The target was alkylmercury lyase.

Target sequence: MKVELLVVDACPNEAPARDVLRRVLDRVGVNVPIATVVIADDDQAQRYGFHGSPSFHVDGQDVFPVPGARPGVACRVYPTSAGLRGVPDDEALAAAVAARAAR

Starting antibody Fv, numbered sequentially along each chain: VH: QVQLVQSGAEVKKPGSSVKVSCKASGGTFSSSVYHWVRQAPGQGLEWMGEILPELGYTDYNQRFKGRVTITADESTSTAYMELSSLRSEDTAVYYCARPKDLRHPFVLDIWGQGTLVTVSS VL: DIVMTQTPLSLSVTPGQPASISCRSSQSLLYNDVFTYLHWYLQKPGQSPQLLIYEASNRASGVPDRFSGSGSGTDFTLKISRVEAEDVGVYYCMQGLKYPFTFGQGTKLEIK

Predicted complex (target, then binder):
Amino acid sequence: MKVELLVVDACPNEAPARDVLRRVLDRVGVNVPIATVVIADDDQAQRYGFHGSPSFHVDGQDVFPVPGARPGVACRVYPTSAGLRGVPDDEALAAAVAARAAR
Amino acid sequence: QVQLVQSGAEVKKPGSSVKVSCKASGGTFSSSVYHWVRQAPGQGLEWMGEILPELGYTDYNQRFKGRVTITADESTSTAYMELSSLRSEDTAVYYCARPKDLRHPFVLDIWGQGTLVTVSS
Amino acid sequence: DIVMTQTPLSLSVTPGQPASISCRSSQSLLYNDVFTYLHWYLQKPGQSPQLLIYEASNRASGVPDRFSGSGSGTDFTLKISRVEAEDVGVYYCMQGLKYPFTFGQGTKLEIK
């Protein structure tokens, strides 16, 4: 199982996103390292299927797919219980990761 | 490099509606949050609501009691704010705003020039 | 709603002198123990608002280093170390933590 955190350079949400992802992986019992991938341009975004910083991939697949979204160097915004934020709720990410791990 | 250009000033009668446009250029449209803020003459700033176009997510200041509708058109990179059942106290300059880039997605970096809406009987 | 209270509501400053503006929120603006959703804007006469400080203490791109922000929780301060003629306008704090987002009443800065 491969877990990636995809960000742009100097993303202010990188550390918070890593913290959420680490907590979630511990909770679901997935004891793997988080690979951080820095997306530098639109060509890389296209190759990785990157839809904004931060993104969370399990086995190369975005755990929050947005049908029709175009890859690109952009911010990514998540709906949360507190409104729009730069990282998802722990519960939402845990459900998304667990769904991928059950495959 | 991102710019927001708003539609021109409007004069409206009480009870009518106004739809203000905000055209974005120079950046990614759908993945950015667009806000609407108004300012009555001589007064402070009042947040009206926001849209995230790629998710169709909107949220509104309930002070407007459902009179505000915020939409977006990805094909023209344009956000819209419609305010219905206009009253004289709705006379204000209406601004759209968005973040400049990915580093700070929740701040209002880039502002449109403002659109004066005058509601007079 | 989170109420944002600015003091003073106006100030008149001799060029080259410091200025300080206080903003107090009715609730803590700390999110997830990391982010503080407090921002400062300047509206110069006849212009749209412009971002000065985001997340309490970070200067926006192109903002001179004579502007600084500080504070946490509910109490925040904007300082101008040496006021210049171009700094005239109305300063607003804003919270972006809870809907509806809210602004302070504004502080009008004038040159003596």

All structures and binding outcomes here were predicted by computation, and none was measured.

## VH L102Y/H104L

For VH L102Y/H104L, predicted binding stayed about level with the parent, here the starting design. In CDR-H3, L102 had rested against target C75, whereas the tyrosine lay against target V73 and A74. Neither residue at VH 104 made a steady contact. The parent was kept.

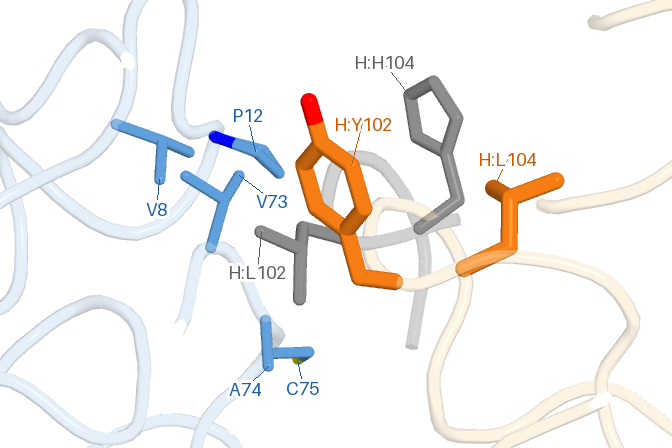
VH L102Y/H104L near target V73, A74 and C75, with old side chains in gray, new ones in orange and target residues in blue. The close-ups each come from a single predicted structure, whose polar contacts are dashed; the text goes by what most predictions agree on, which may be fewer bonds.

## VH E50R/F106Q

VH E50R/F106Q appeared to impair predicted binding severely. In the parent, VH E50 had grazed target L84, while VH F106 lay against target L84 and R85. The mutant could not be placed reliably and was dropped. Lost aromatic packing or added positive charge near target R85 may have been responsible.

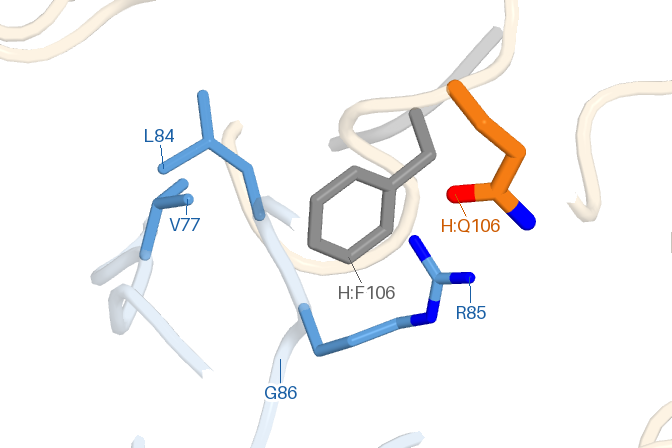
VH F106Q laid onto the parent's pose, beside target V77, L84, R85 and G86.

## VH R103V/VL Y31W

VH R103V/VL Y31W weakened modelled binding. VH R103 had brushed target A10 and P12, and VL Y31 had leaned on target R85. The mutant's position was too uncertain to reveal new contacts or implicate either substitution, and the parent stayed.

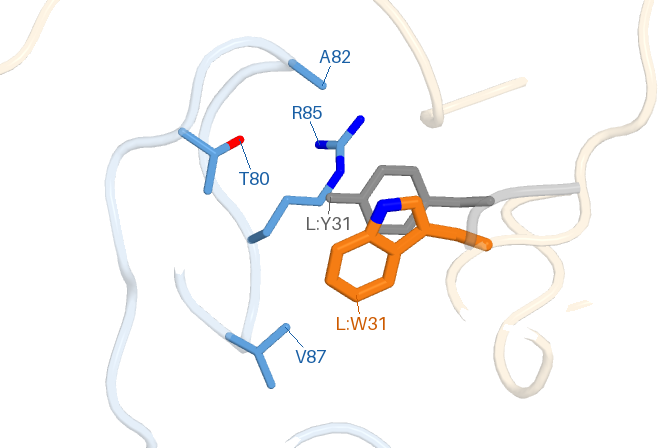
VL Y31W with target T80, A82, R85 and V87.

## VH L55F/Y57N

Computationally, the binder carrying VH L55F/Y57N bound far less favorably than the parent. Both CDR-H2 residues had touched target P79, with L55 also reaching target V66 and Y57 reaching target L84. No dependable pose emerged, and the mutant was set aside. A bulkier residue beside a smaller, polar one may have fitted this nonpolar patch poorly.

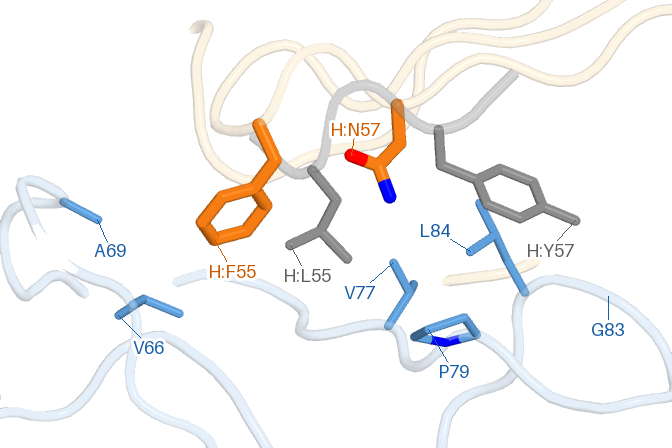
VH L55F/Y57N near target V66, P79, G83 and L84.

## VH V33I/R103K

For VH V33I/R103K, the computed binding call was a large improvement over the parent. VH I33 in CDR-H1 met target L84, as valine had, and its extra carbon may have filled the space better. VH K103 grazed target C75 instead of A10 and P12. VH L102 traded its packing against target C75 for a backbone-to-backbone hydrogen bond with it, and VL F35 left target P16. Neither substitution was tested alone, and both passed into the new parent.

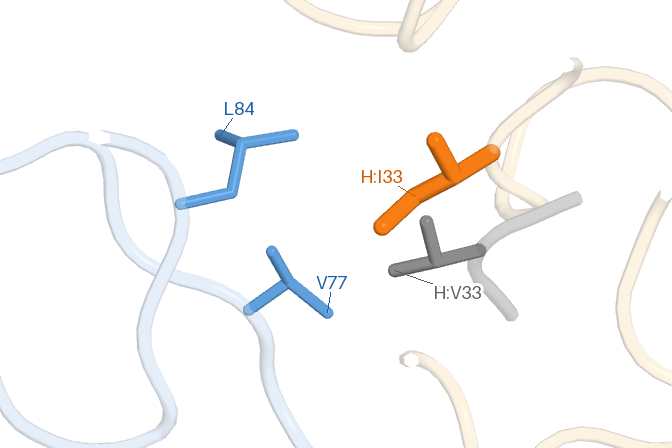
VH V33I beside target V77 and L84.

## VH L102M/K103I

The VH L102M/K103I form was predicted to grip the target less tightly. VH M102 kept the backbone hydrogen bond with target C75 but lacked leucine's contact with target A74. VH I103 skimmed target C75 much as lysine had. The lost packing or the lost charge could have mattered, and the parent was retained.

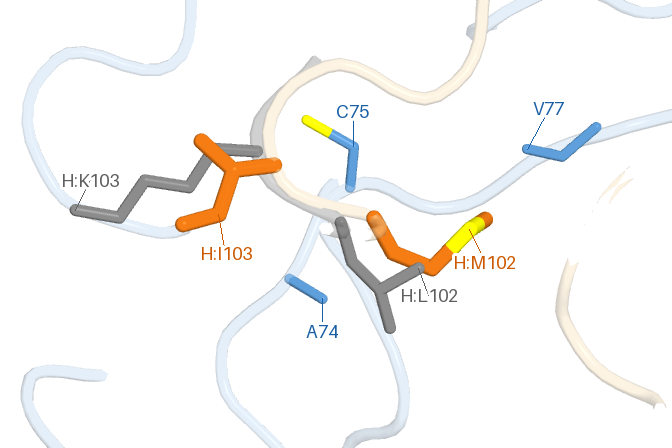
VH L102M/K103I with target A74, C75 and V77.

## VH I33F/K103L

For VH I33F/K103L, predicted binding deteriorated sharply relative to the parent. VH I33 had sat against target L84, and VH K103 had only brushed target C75. An aromatic ring may have crowded L84, but without a trustworthy pose this remained conjecture. Neither substitution was kept.

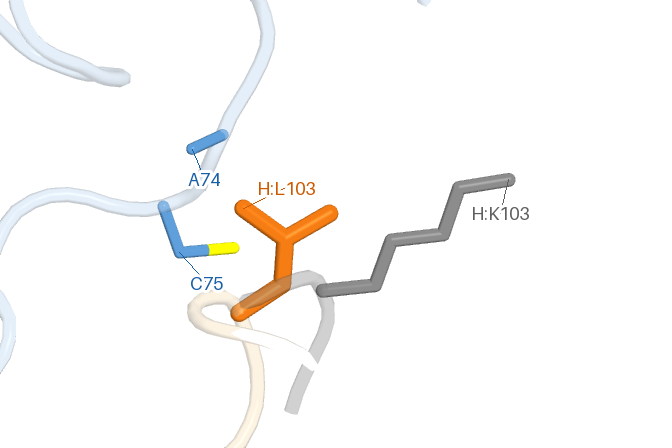
VH K103L laid onto the parent's pose, near target A74 and C75.

## VH F106R

VH F106R appeared to improve modelled binding. The phenylalanine had lain across target V77, L84, R85 and G86. The arginine stayed against target R85 and hydrogen-bonded to the backbone of target A82 and L84. Arginine is a good donor to backbone carbonyls, which probably outweighed the like charge of R85 nearby.

VH L102 also shifted from target A74 to pack against C75, R76 and V77, giving up its backbone hydrogen bond, and VH L52 lost target V77. This mutant became the parent.

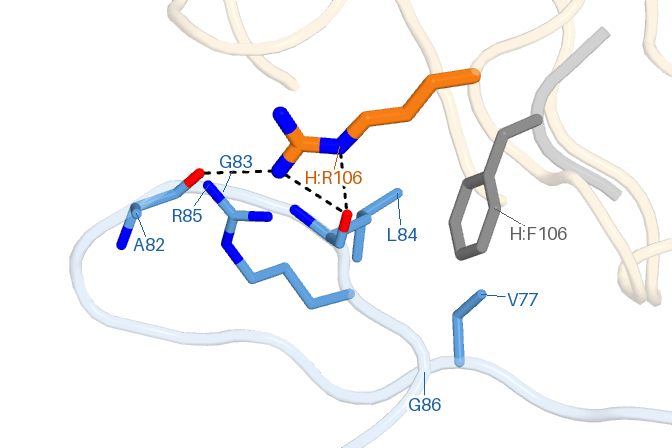
VH F106R among target V77, A82, L84 and R85.

## VH K103L/VL Y99M

VH K103L/VL Y99M greatly weakened predicted binding. VH L103 touched target P12 and C75 just as lysine had, while VL M99 in CDR-L3 kept tyrosine's contact with target G83 but lost A82. VH L102 also came away from target R76. Thinner packing or removal of the charge may have contributed, and the parent stood.

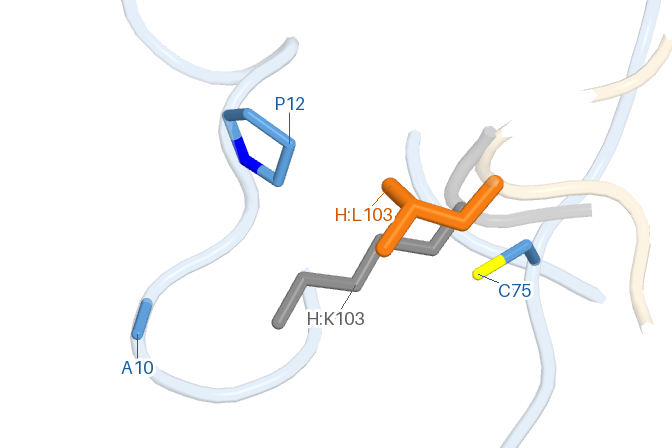
VH K103L beside target A10, P12 and C75.

## VH I33V/R106Y

Computationally, the binder carrying VH I33V/R106Y bound much less favorably than the parent. VH I33 had reached target V77 and L84, but valine reached only L84. VH Y106 kept a hydrogen bond to the backbone of target L84 but lacked arginine's bond to A82. VL Y37 went from hydrogen-bonding with target R85 to simply resting against it. These losses plausibly loosened the hold on this loop, and the mutant was dropped.

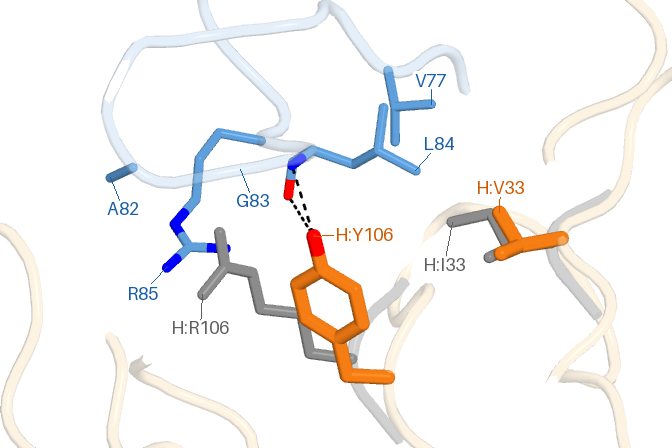
VH I33V/R106Y with target V77, A82, L84 and R85.

## VH I33Y/R106V

For VH I33Y/R106V, the computed call was far weaker binding than the parent's. The Fv took a different pose. In place of the old contacts with target V77, A82, L84 and R85, both new residues lay against target K2, and VH Y33 hydrogen-bonded to target E4. The pair seemed unable to support the original fit and was not carried forward.

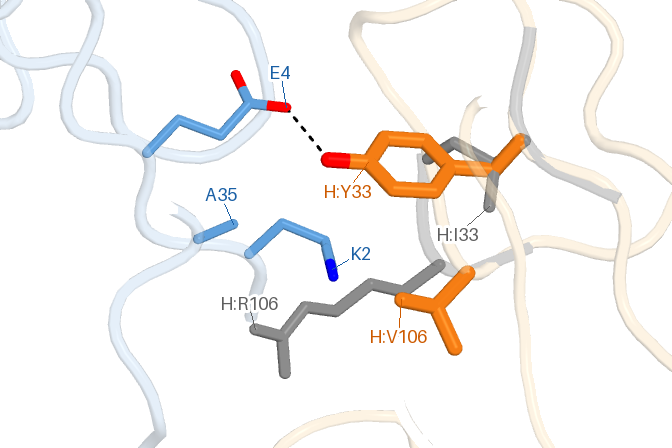
VH I33Y/R106V near target K2, E4 and A35, with the parent laid onto the new pose.

## VH K103R/VL Y37E

The VH K103R/VL Y37E form was predicted to grip the target more tightly. In CDR-L1, E37 replaced tyrosine's hydrogen bond to target R85 with a salt bridge. VH R103 kept lysine's contacts with target P12 and C75 and added a hydrogen bond to the backbone of target A10.

Elsewhere, VL V34 took over target P16 from VL F35, which met target N13, and VL Y99 exchanged packing against target A82 for a hydrogen bond to the L84 backbone. Charge pairing and arginine's longer reach may both have helped. Both substitutions entered the new parent.

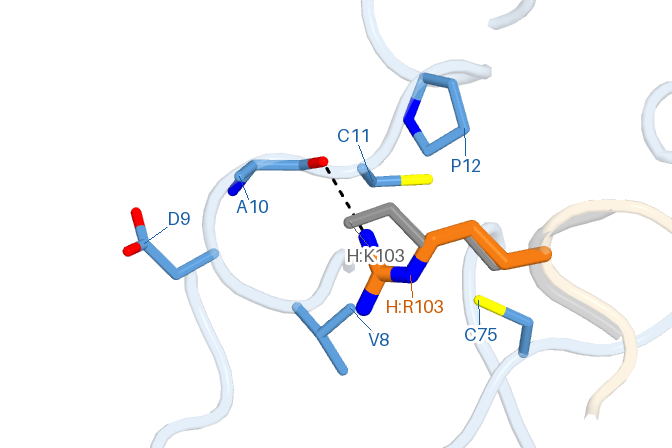
VH K103R near target A10, C11, P12 and C75.

## VH T28Q/VL Y31W

For VH T28Q/VL Y31W, predicted binding remained essentially unchanged. VH Q28 only grazed target R70, like the threonine, and VL W31 leaned on target R85, like the tyrosine. This tolerance hinted that VH R103V had caused the earlier decline alongside VL Y31W, although the background differed. The parent was kept.

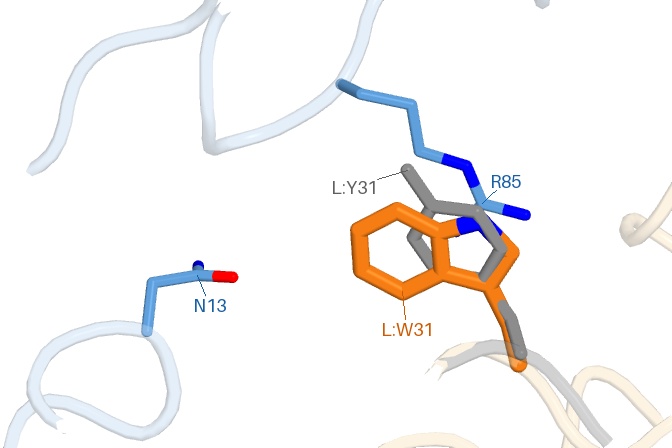
VL Y31W beside target N13 and R85.

## VH I33M/L102Y

VH I33M/L102Y appeared to impair computed binding heavily. VH I33 had met target L84, and VH L102 had lain along target C75, R76 and V77. The mutant gave no reliable pose to explain the decline and was discarded. VH L102Y had been tolerated in an earlier background, so methionine was a suspect, though an unproven one.

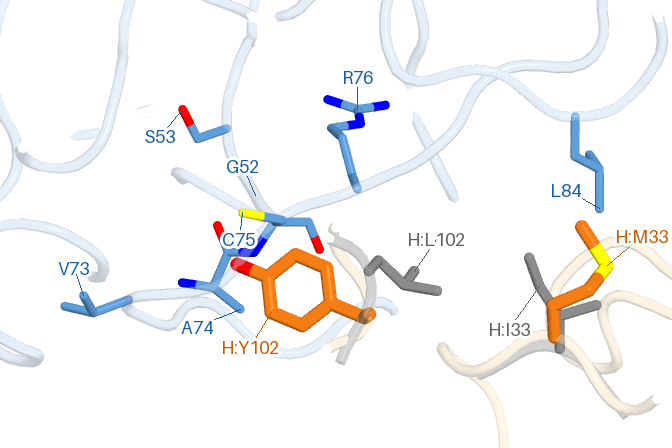
VH I33M/L102Y laid onto the parent's pose, near target A74, C75, R76 and L84.

## VL Y31E/E37D

VL Y31E/E37D weakened modelled binding. VL E31 stayed against target R85 and gained a salt bridge to it, but VL D37 lost its own, probably because aspartate was too short. VH R106 also lost its hydrogen bond to target A82, and VL V34 left target P16. The relocated bridge apparently did not compensate, and the parent stayed.

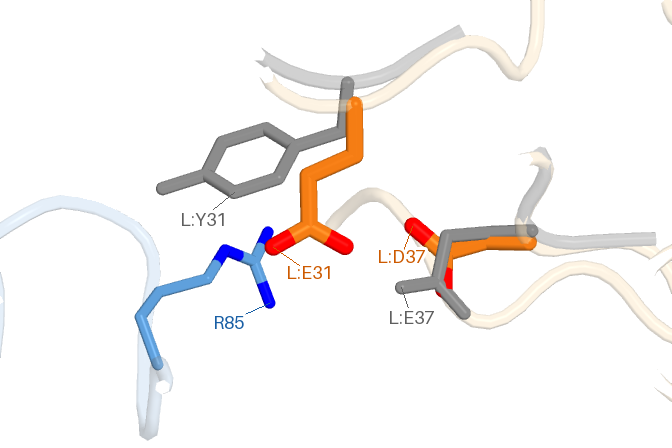
VL Y31E/E37D with target R85.

## VH R106E

Computationally, the binder carrying VH R106E bound far less favorably than the parent. Despite its opposite charge, glutamate hardly reached target R85, and it could not donate arginine's hydrogen bonds to the backbone of target A82 and L84. VH R103 also lost its bond to target A10, and VL V34 lost target P16. Backbone bonding seemed to matter more here than charge matching, and the substitution was not kept.

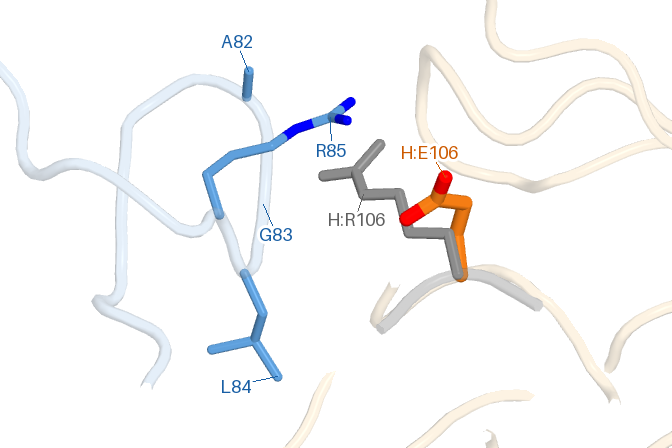
VH R106E beside target A82, G83, L84 and R85.

## Best design and what the predictions favored

The best design carried VH V33I/F106R and VL Y37E, with VH 103 back at its starting arginine. It was predicted to bind far better than the start, with a confidently modelled interface.

Final sequence: VH: QVQLVQSGAEVKKPGSSVKVSCKASGGTFSSSIYHWVRQAPGQGLEWMGEILPELGYTDYNQRFKGRVTITADESTSTAYMELSSLRSEDTAVYYCARPKDLRHPRVLDIWGQGTLVTVSS VL: DIVMTQTPLSLSVTPGQPASISCRSSQSLLYNDVFTELHWYLQKPGQSPQLLIYEASNRASGVPDRFSGSGSGTDFTLKISRVEAEDVGVYYCMQGLKYPFTFGQGTKLEIK

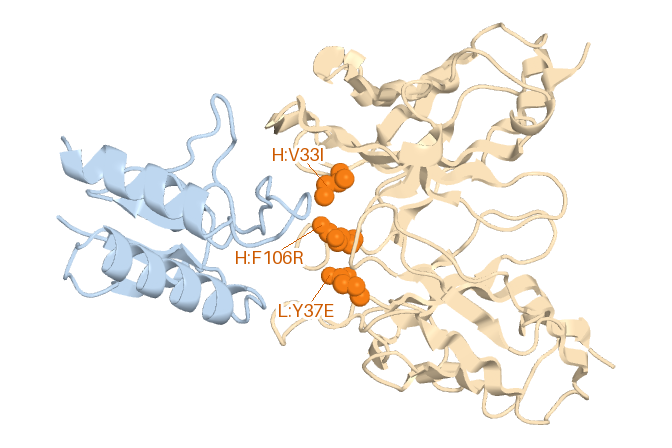
The whole final complex, with the target in pale blue, the binder in pale orange and side chains that differ from the start as orange spheres.

The predictions favored a binder built around the target's A82 to R85 loop. They preferred arginine at VH 106 to bond with its backbone, and the best design held target R85 with glutamate at VL 37, an aromatic ring at VL 31 and the backbone of VL L97. VL Y99 added a hydrogen bond to the backbone of target L84. VH I33, L52, L55, Y57, L102 and P105 covered the nonpolar surface of target V66, C75, V77, P79 and L84. A long, basic residue was favored at VH 103, near target A10 and P12.

The clearest thing to avoid was glutamate at VH 106. The predictions also disfavored replacing VH I33, placing aliphatic residues at VH 103, shortening VL E37, and removing the ring of VH Y57 or VL Y99, though each of these lessons rested on paired substitutions.